# Tuning a minibinder against a DUF1488 protein

The surface in question combines strands and loops near the target's N-terminus with a small part of a helix, and it offers a mixture of charged, polar and nonpolar groups. It belongs to a DUF1488 domain-containing protein from Stappiaceae, and its intended partner is a 94-residue minibinder.

Target sequence: MALNFPNQSRSFDPGRQSIRFTGYDGVFEISVFVQVDLLRRVTDKPMSDETLCLAAFDGMRKKVEGHVSKAYSRRRGATLILTADDIK

Starting binder: DITDGVKIRVVEEEYEVKVIAEFGGRNFVMVVNKKDVIKDPKKVIKDQKALFDIIFKFLKKKMGLSDKDAKKVIKVIIKGLLEAIKEVLKKAKQ

Predicted structure:
């Protein structure tokens, strides 16, 4: 496991259709964007509503963090974009 | 005073504010959500505590600061976060 997630902050970015949150490799901040299509695979509700997207993310955050850590080990960088393809 | 070497930068984005503490050639970045600050600013500070512990350990173990000096530096960093939170709250009242 290369990342820690000590910062629980997250936001919805409607222009990117993503949830933005932060991981840390030591003290180095890594920006993570999780496409809402990833969240849609867990629920059949439309993910255009900010409140619903944030609630879905909050409910699956620990799983998302695990997938981000795996993706980071392959695609190291200051920014990581996680899509539905990263989890099948 | 060791704290004279701490520079605080605040970068405001659409949904978040980044508080960047520059010290010893390193950047320590704290990210806070603006809506979360407005809703419950005490919780936002609490949610950063694990990051502060990581920064504190880094200051001591990787940068060689004494316990006393690392505490002084982290206090300035926390103060910078508090100032940024106050600014978010002030703008929300306008």

Every structure and outcome here is a computed prediction, with no binding measurements behind it. Each trial mutates the template, meaning the best binder so far, and is compared with it.

## Trial 1: Q48S

Serine replaces Q48 in the binder's second helix. The starting design cannot be placed reliably on the target, so the glutamine has no known partner. Predicted affinity decreases, and Q48 stays. The variant's placement is also uncertain, leaving no contacts to explain the result.

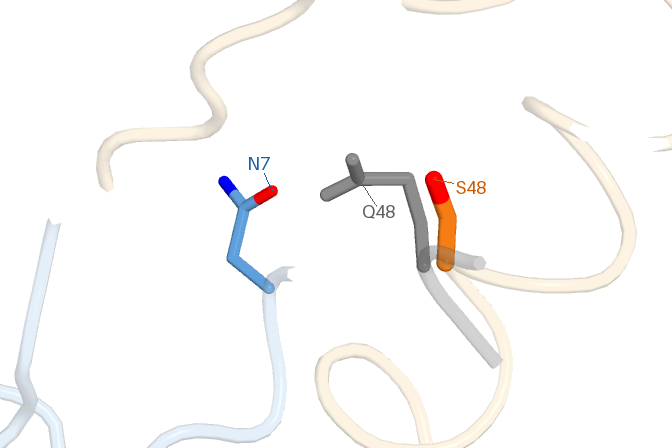
Q48S near target N7, with the old side chain in gray, the new one in orange and the target's residues in blue. Dashes in these pictures mark polar contacts in a single prediction; the text goes by what most predictions agree on, which may be fewer bonds.

## Trial 2: D47K

This mutation reverses the charge of binder D47, in the same helix and likewise without assignable contacts. The variant is inferior by the score and is dropped. It has no dependable binding position either, so the cause remains open.

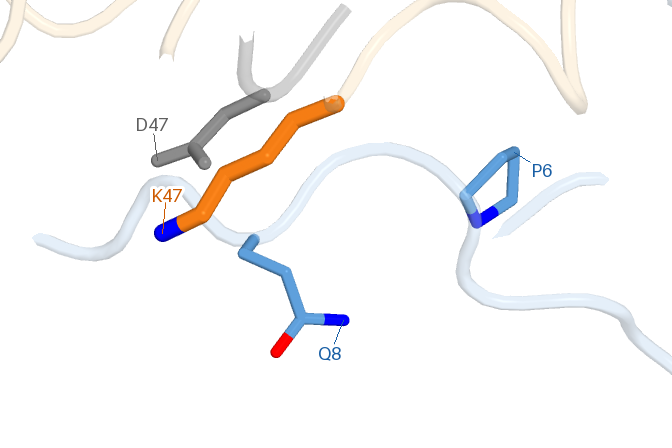
D47K with target P6 and Q8.

## Trial 3: E16D

Binder E16, in the second strand, loses one methylene group but keeps its charge. Its contacts are still undefined.

The modelled interface improves greatly, and E16D enters the template. The binder now takes a well-defined position, with D16 forming a hydrogen bond to target S11 and a salt bridge to target R20. The shorter side chain probably presents its carboxylate at a suitable distance, with less flexibility to give up on binding.

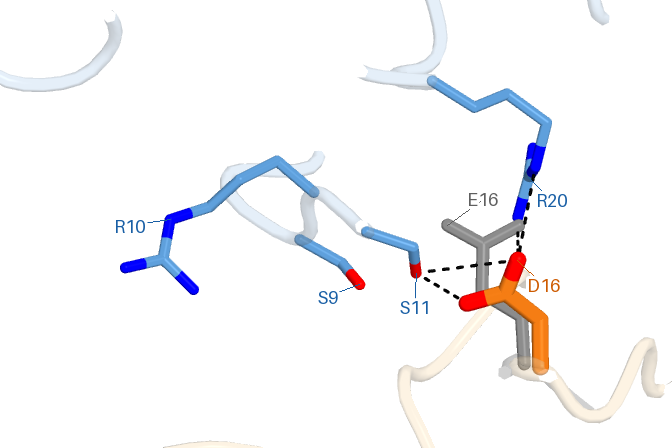
E16D with target S9, R10, S11 and R20.

## Trial 4: L51I

Binder L51, in the second helix, rests against target P6 and Y24. Changing it to isoleucine gives a poorer predicted binder, so leucine stays. I51 touches the same residues, but it branches closer to the backbone, which may suit the helix or the local packing less well.

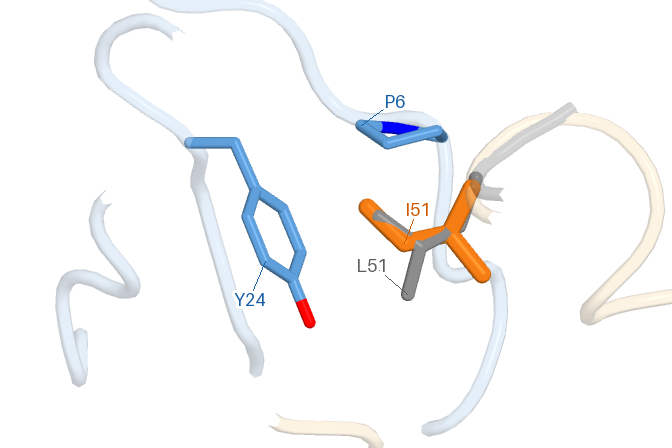
L51I beside target P6 and Y24.

## Trial 5: D16Y

Tyrosine replaces binder D16, the partner of target S11 and R20. Predicted affinity decreases sharply, and the template is unchanged. The model can no longer place the binder with confidence. A bulky, neutral ring cannot make the salt bridge and may also crowd the site.

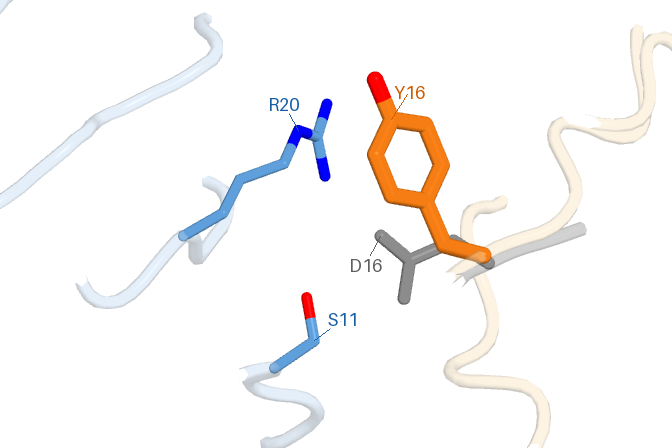
D16Y with target S11 and R20.

## Trial 6: K35H

In the binder's first helix, K35 forms a salt bridge with target E50. With histidine there, the design is far less likely to bind, by the model, and K35 is retained. H35 makes no lasting target contact, and binder N33 loses its hydrogen bond to target S11. Shorter and mostly uncharged at neutral pH, histidine is probably a poor partner for the glutamate.

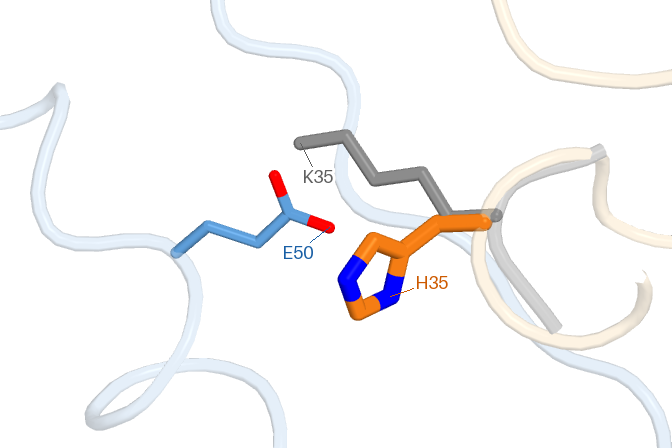
K35H with target E50.

## Trial 7: Q48R

Binder Q48, which in the current template hydrogen-bonds to target N7, becomes arginine. The modelled interface deteriorates, and the mutation is discarded.

The binder shifts, with R48 forming a salt bridge to target E29 but lying near the like charge of target R20. Binder Y15 moves from target P14 to R16, and binder V29 trades its hydrogen bond to target Y24 for backbone pairing with E29 and packing against F28, both on the target. Binder D16 also loses its bond to target S11. Repulsion and lost contacts may outweigh the gains.

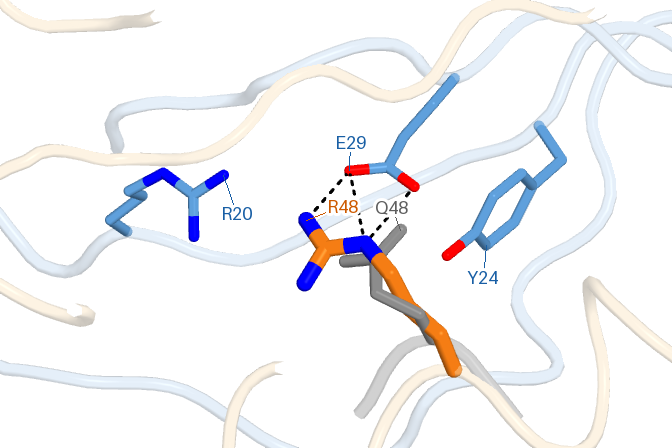
Q48R with target R20, Y24 and E29, the old binder superimposed on the new pose.

## Trial 8: F58Y

Binder F58, in the second helix, lies against target V27, and tyrosine adds a hydroxyl to its ring. Predicted affinity is essentially unchanged, so the template keeps F58. Y58 still meets target V27, now joined by binder R26. The shared ring seems to do the work.

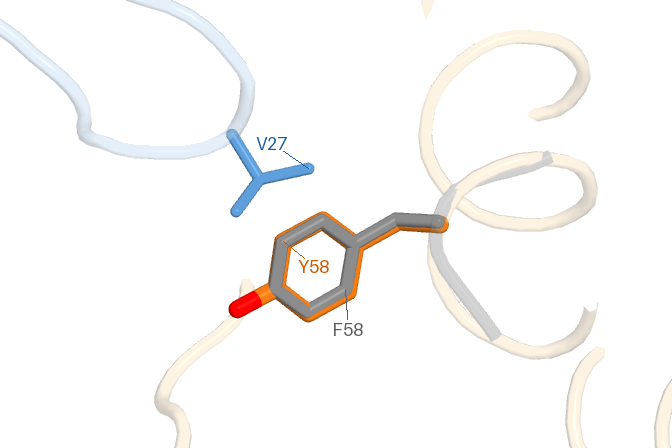
F58Y beside target V27.

## Trial 9: V31I

Isoleucine replaces V31 in the binder's third strand, where the backbone hydrogen-bonds to target N7. The result is inferior by the score and is not kept. I31 preserves that bond and also touches target E29. Extra hydrocarbon beside a carboxylate may be unfavorable, a reminder that an added contact need not help.

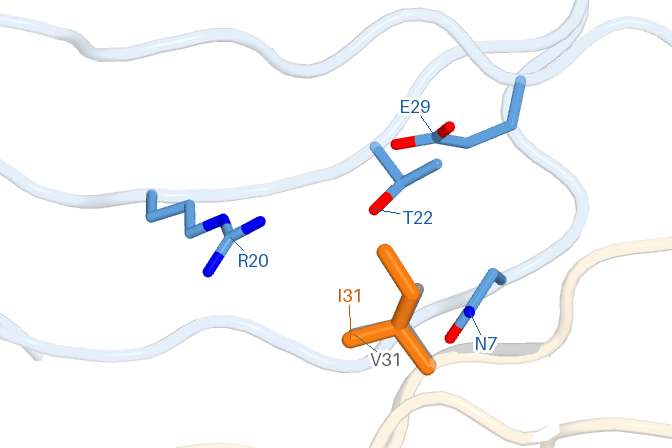
V31I with target N7, R20, T22 and E29.

## Trial 10: V29M

In the same strand, binder V29 sits against target E29 and hydrogen-bonds through its backbone to target Y24. Methionine here makes a much poorer predicted binder, and valine stays. No reliable arrangement of the complex remains. The long, flexible side chain may fit poorly where a compact, strand-favoring residue sat.

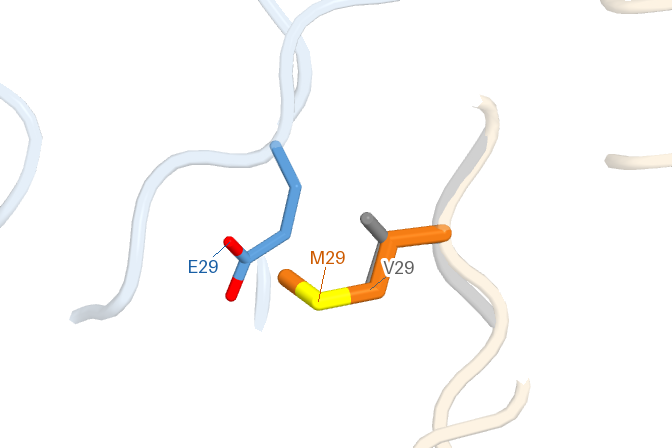
V29M with target E29, the variant superimposed on the earlier design's pose.

## Trial 11: N33G

Binder N33, also in the third strand, makes a backbone hydrogen bond to target S9 and a further hydrogen bond to target S11. Glycine removes its side chain. The variant is about level by the score, and N33 remains.

G33 only grazes those serines. Elsewhere, binder V31 and K35 gain packing against target T22 and E50, respectively, and binder D47 pairs its backbone with that of target Q8. Either these gains compensate or the asparagine's bonds contribute little.

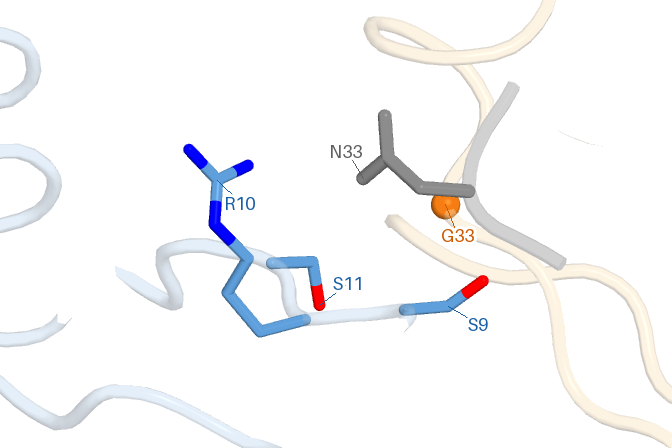
N33G with target S9, R10 and S11.

## Trial 12: D16F

Phenylalanine takes the place of binder D16, which bonds to target S11 and R20. By the model, the design becomes much less likely to bind, and it is set aside. As with tyrosine, its position on the target turns uncertain, suggesting that an aromatic ring cannot stand in for the small acid.

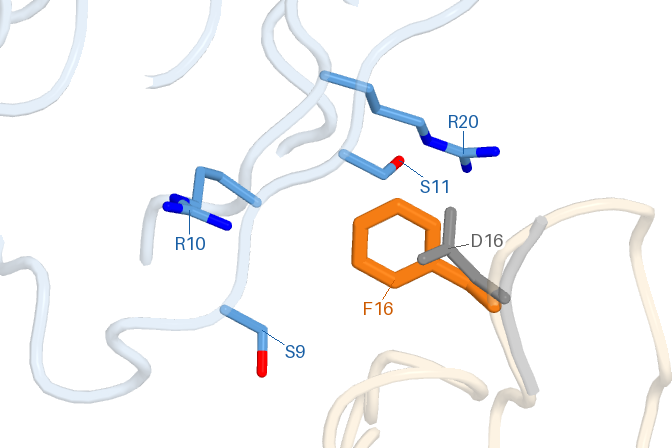
D16F with target S9, R10, S11 and R20.

## Trial 13: Y15L

Binder Y15, a loop residue leaning on target D13 and P14, becomes leucine. The modelled interface is about as good as before, and Y15 is retained. L15 contacts target S11 and D13, so this loop appears to accept another way of packing.

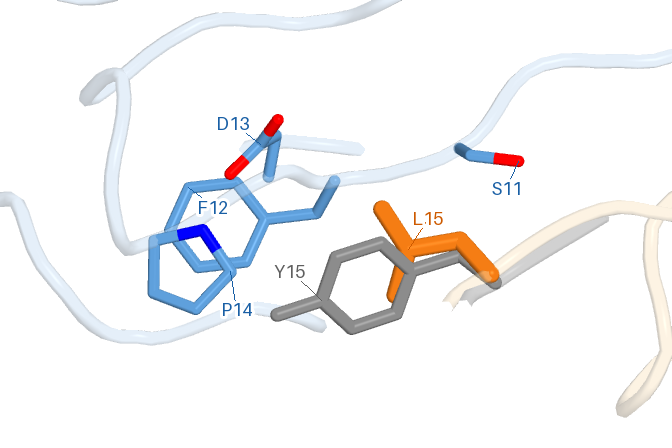
Y15L with target S11, F12, D13 and P14.

## Trial 14: N27D

Binder N27, in the third strand, only brushes target V27. Aspartate has a similar shape but a negative charge. Predicted affinity increases, and the template becomes E16D+N27D.

D27 makes equally little contact, while binder V31 gains packing against target T22. The contacts offer no clear explanation, though an indirect effect on the strand or on overall charge is possible.

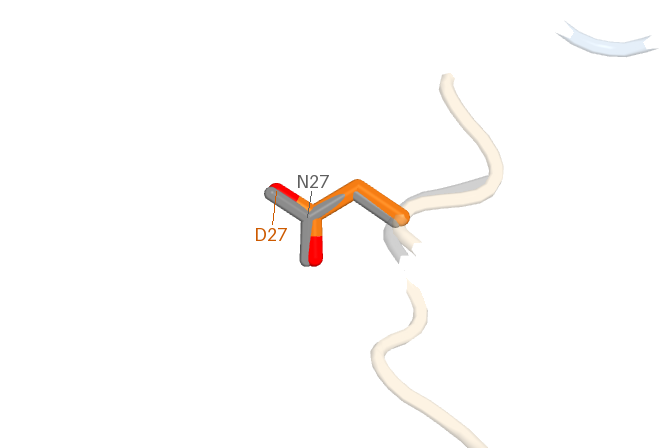
N27D, with no target residue near enough to be drawn.

## Trial 15: I54Y

Tyrosine replaces I54, which rests on target P6 from the binder's second helix. The variant is a better predicted binder, making E16D+N27D+I54Y the template.

Y54 spreads across target N4, P6, Y24 and G26, hydrogen-bonding to N4 and the backbone of G26. Binder L51 gains a backbone hydrogen bond with target P6 and contact with target N7, and binder F58 reaches target G26, although binder V31 leaves target T22. Tyrosine probably suits this patch because its ring covers nonpolar surface while its hydroxyl meets polar groups at the rim.

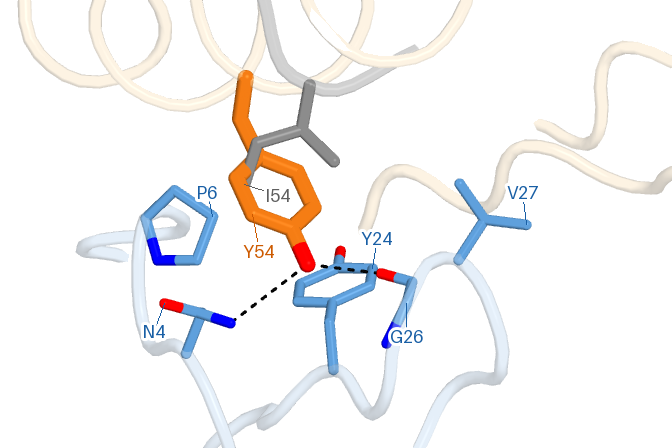
I54Y with target N4, P6, Y24, G26 and V27.

## Trial 16: D16E

Binder D16, still bonded to target S11 and R20, reverts to glutamate. The modelled interface deteriorates markedly, so D16 stays.

E16 keeps both interactions and also lies against R20. Binder N33 exchanges its hydrogen bonds to target S9 and S11 for packing against S11, and binder Y54 loses its bond to target N4. New hydrogen bonds join binder D47 to target Q8 and binder Q48 to target S9. The longer acid seems to reach its partners only by disturbing the surrounding fit.

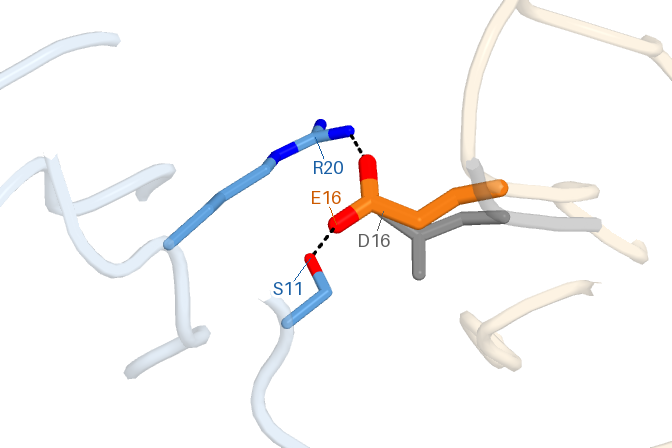
D16E with target S11 and R20.

## Trial 17: V29T

Threonine swaps a methyl for a hydroxyl at binder V29, which contacts target Y24 and E29. The variant is far inferior by the score and is not adopted.

T29 keeps the local contacts, but binder D16, N33 and D36 lose polar links to target S11, S9 and R10, respectively. Meanwhile, binder D16, V31 and N33 gain packing against target R20, T22 and S11. Together with V29M, this suggests that the wider fit depends on a side chain here that is both compact and nonpolar.

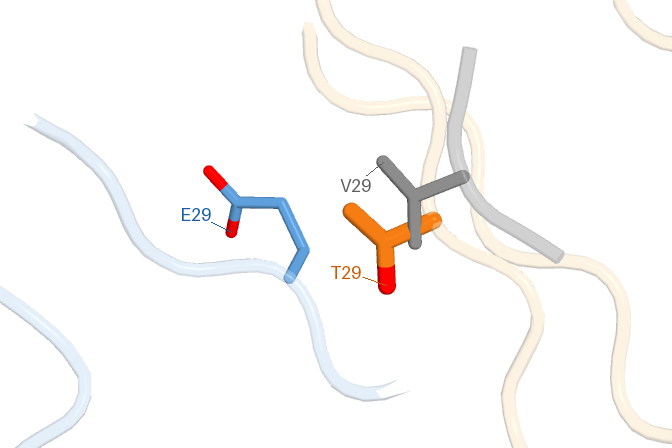
V29T beside target E29.

## Trial 18: K18M

Binder K18, in the second strand, forms a salt bridge with target E29 while sitting near the positive target R20. Methionine removes its charge. Predicted affinity decreases steeply, and lysine stays. The variant has no trustworthy placement, so the salt bridge probably matters more than the nearby repulsion.

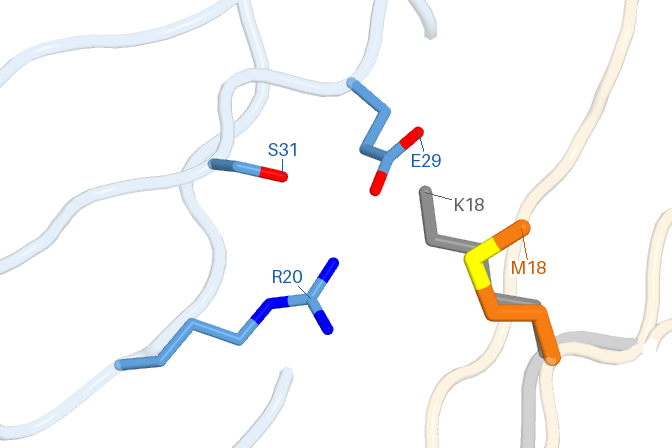
K18M with target R20, E29 and S31, the variant superimposed on the earlier design's pose.

## The resulting design

The best design is E16D+N27D+I54Y. It is far superior to the starting binder by the score, and its interface is predicted with confidence.

Final binder: DITDGVKIRVVEEEYDVKVIAEFGGRDFVMVVNKKDVIKDPKKVIKDQKALFDYIFKFLKKKMGLSDKDAKKVIKVIIKGLLEAIKEVLKKAKQ

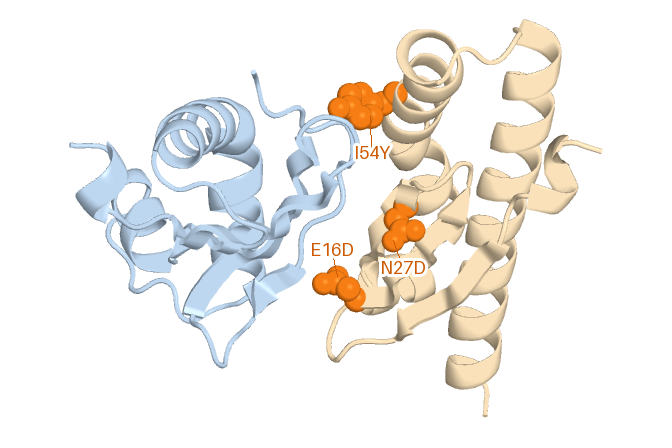
The whole final complex, with the target in pale blue, the binder in pale orange and the side chains that differ from the start as orange spheres.

## What this target wants from a binder

The predictions favor well-placed complementary charges: a short acid at binder position 16 for target S11 and R20, and lysines at 18 and 35 for target E29 and E50. Binder E13 and D36 add salt bridges to target R20 and R10, though their importance is untested. Aspartate is preferred to asparagine at binder position 27 for unclear reasons.

Along the binder's third strand, the model favors valines at 29 and 31, whose backbones bond to target Y24 and N7. In the second helix, it favors binder Q48 beside target N7, with binder L51 and Y54 covering target P6 and Y24 and the tyrosine adding hydrogen bonds. Binder positions 15, 33 and 58 each tolerate the one alternative tried.

The predictions argue against a longer or aromatic side chain at binder position 16, loss of positive charge at 18 or 35, extra length or polarity at 29, isoleucine at 31 or 51, and serine or arginine at 48.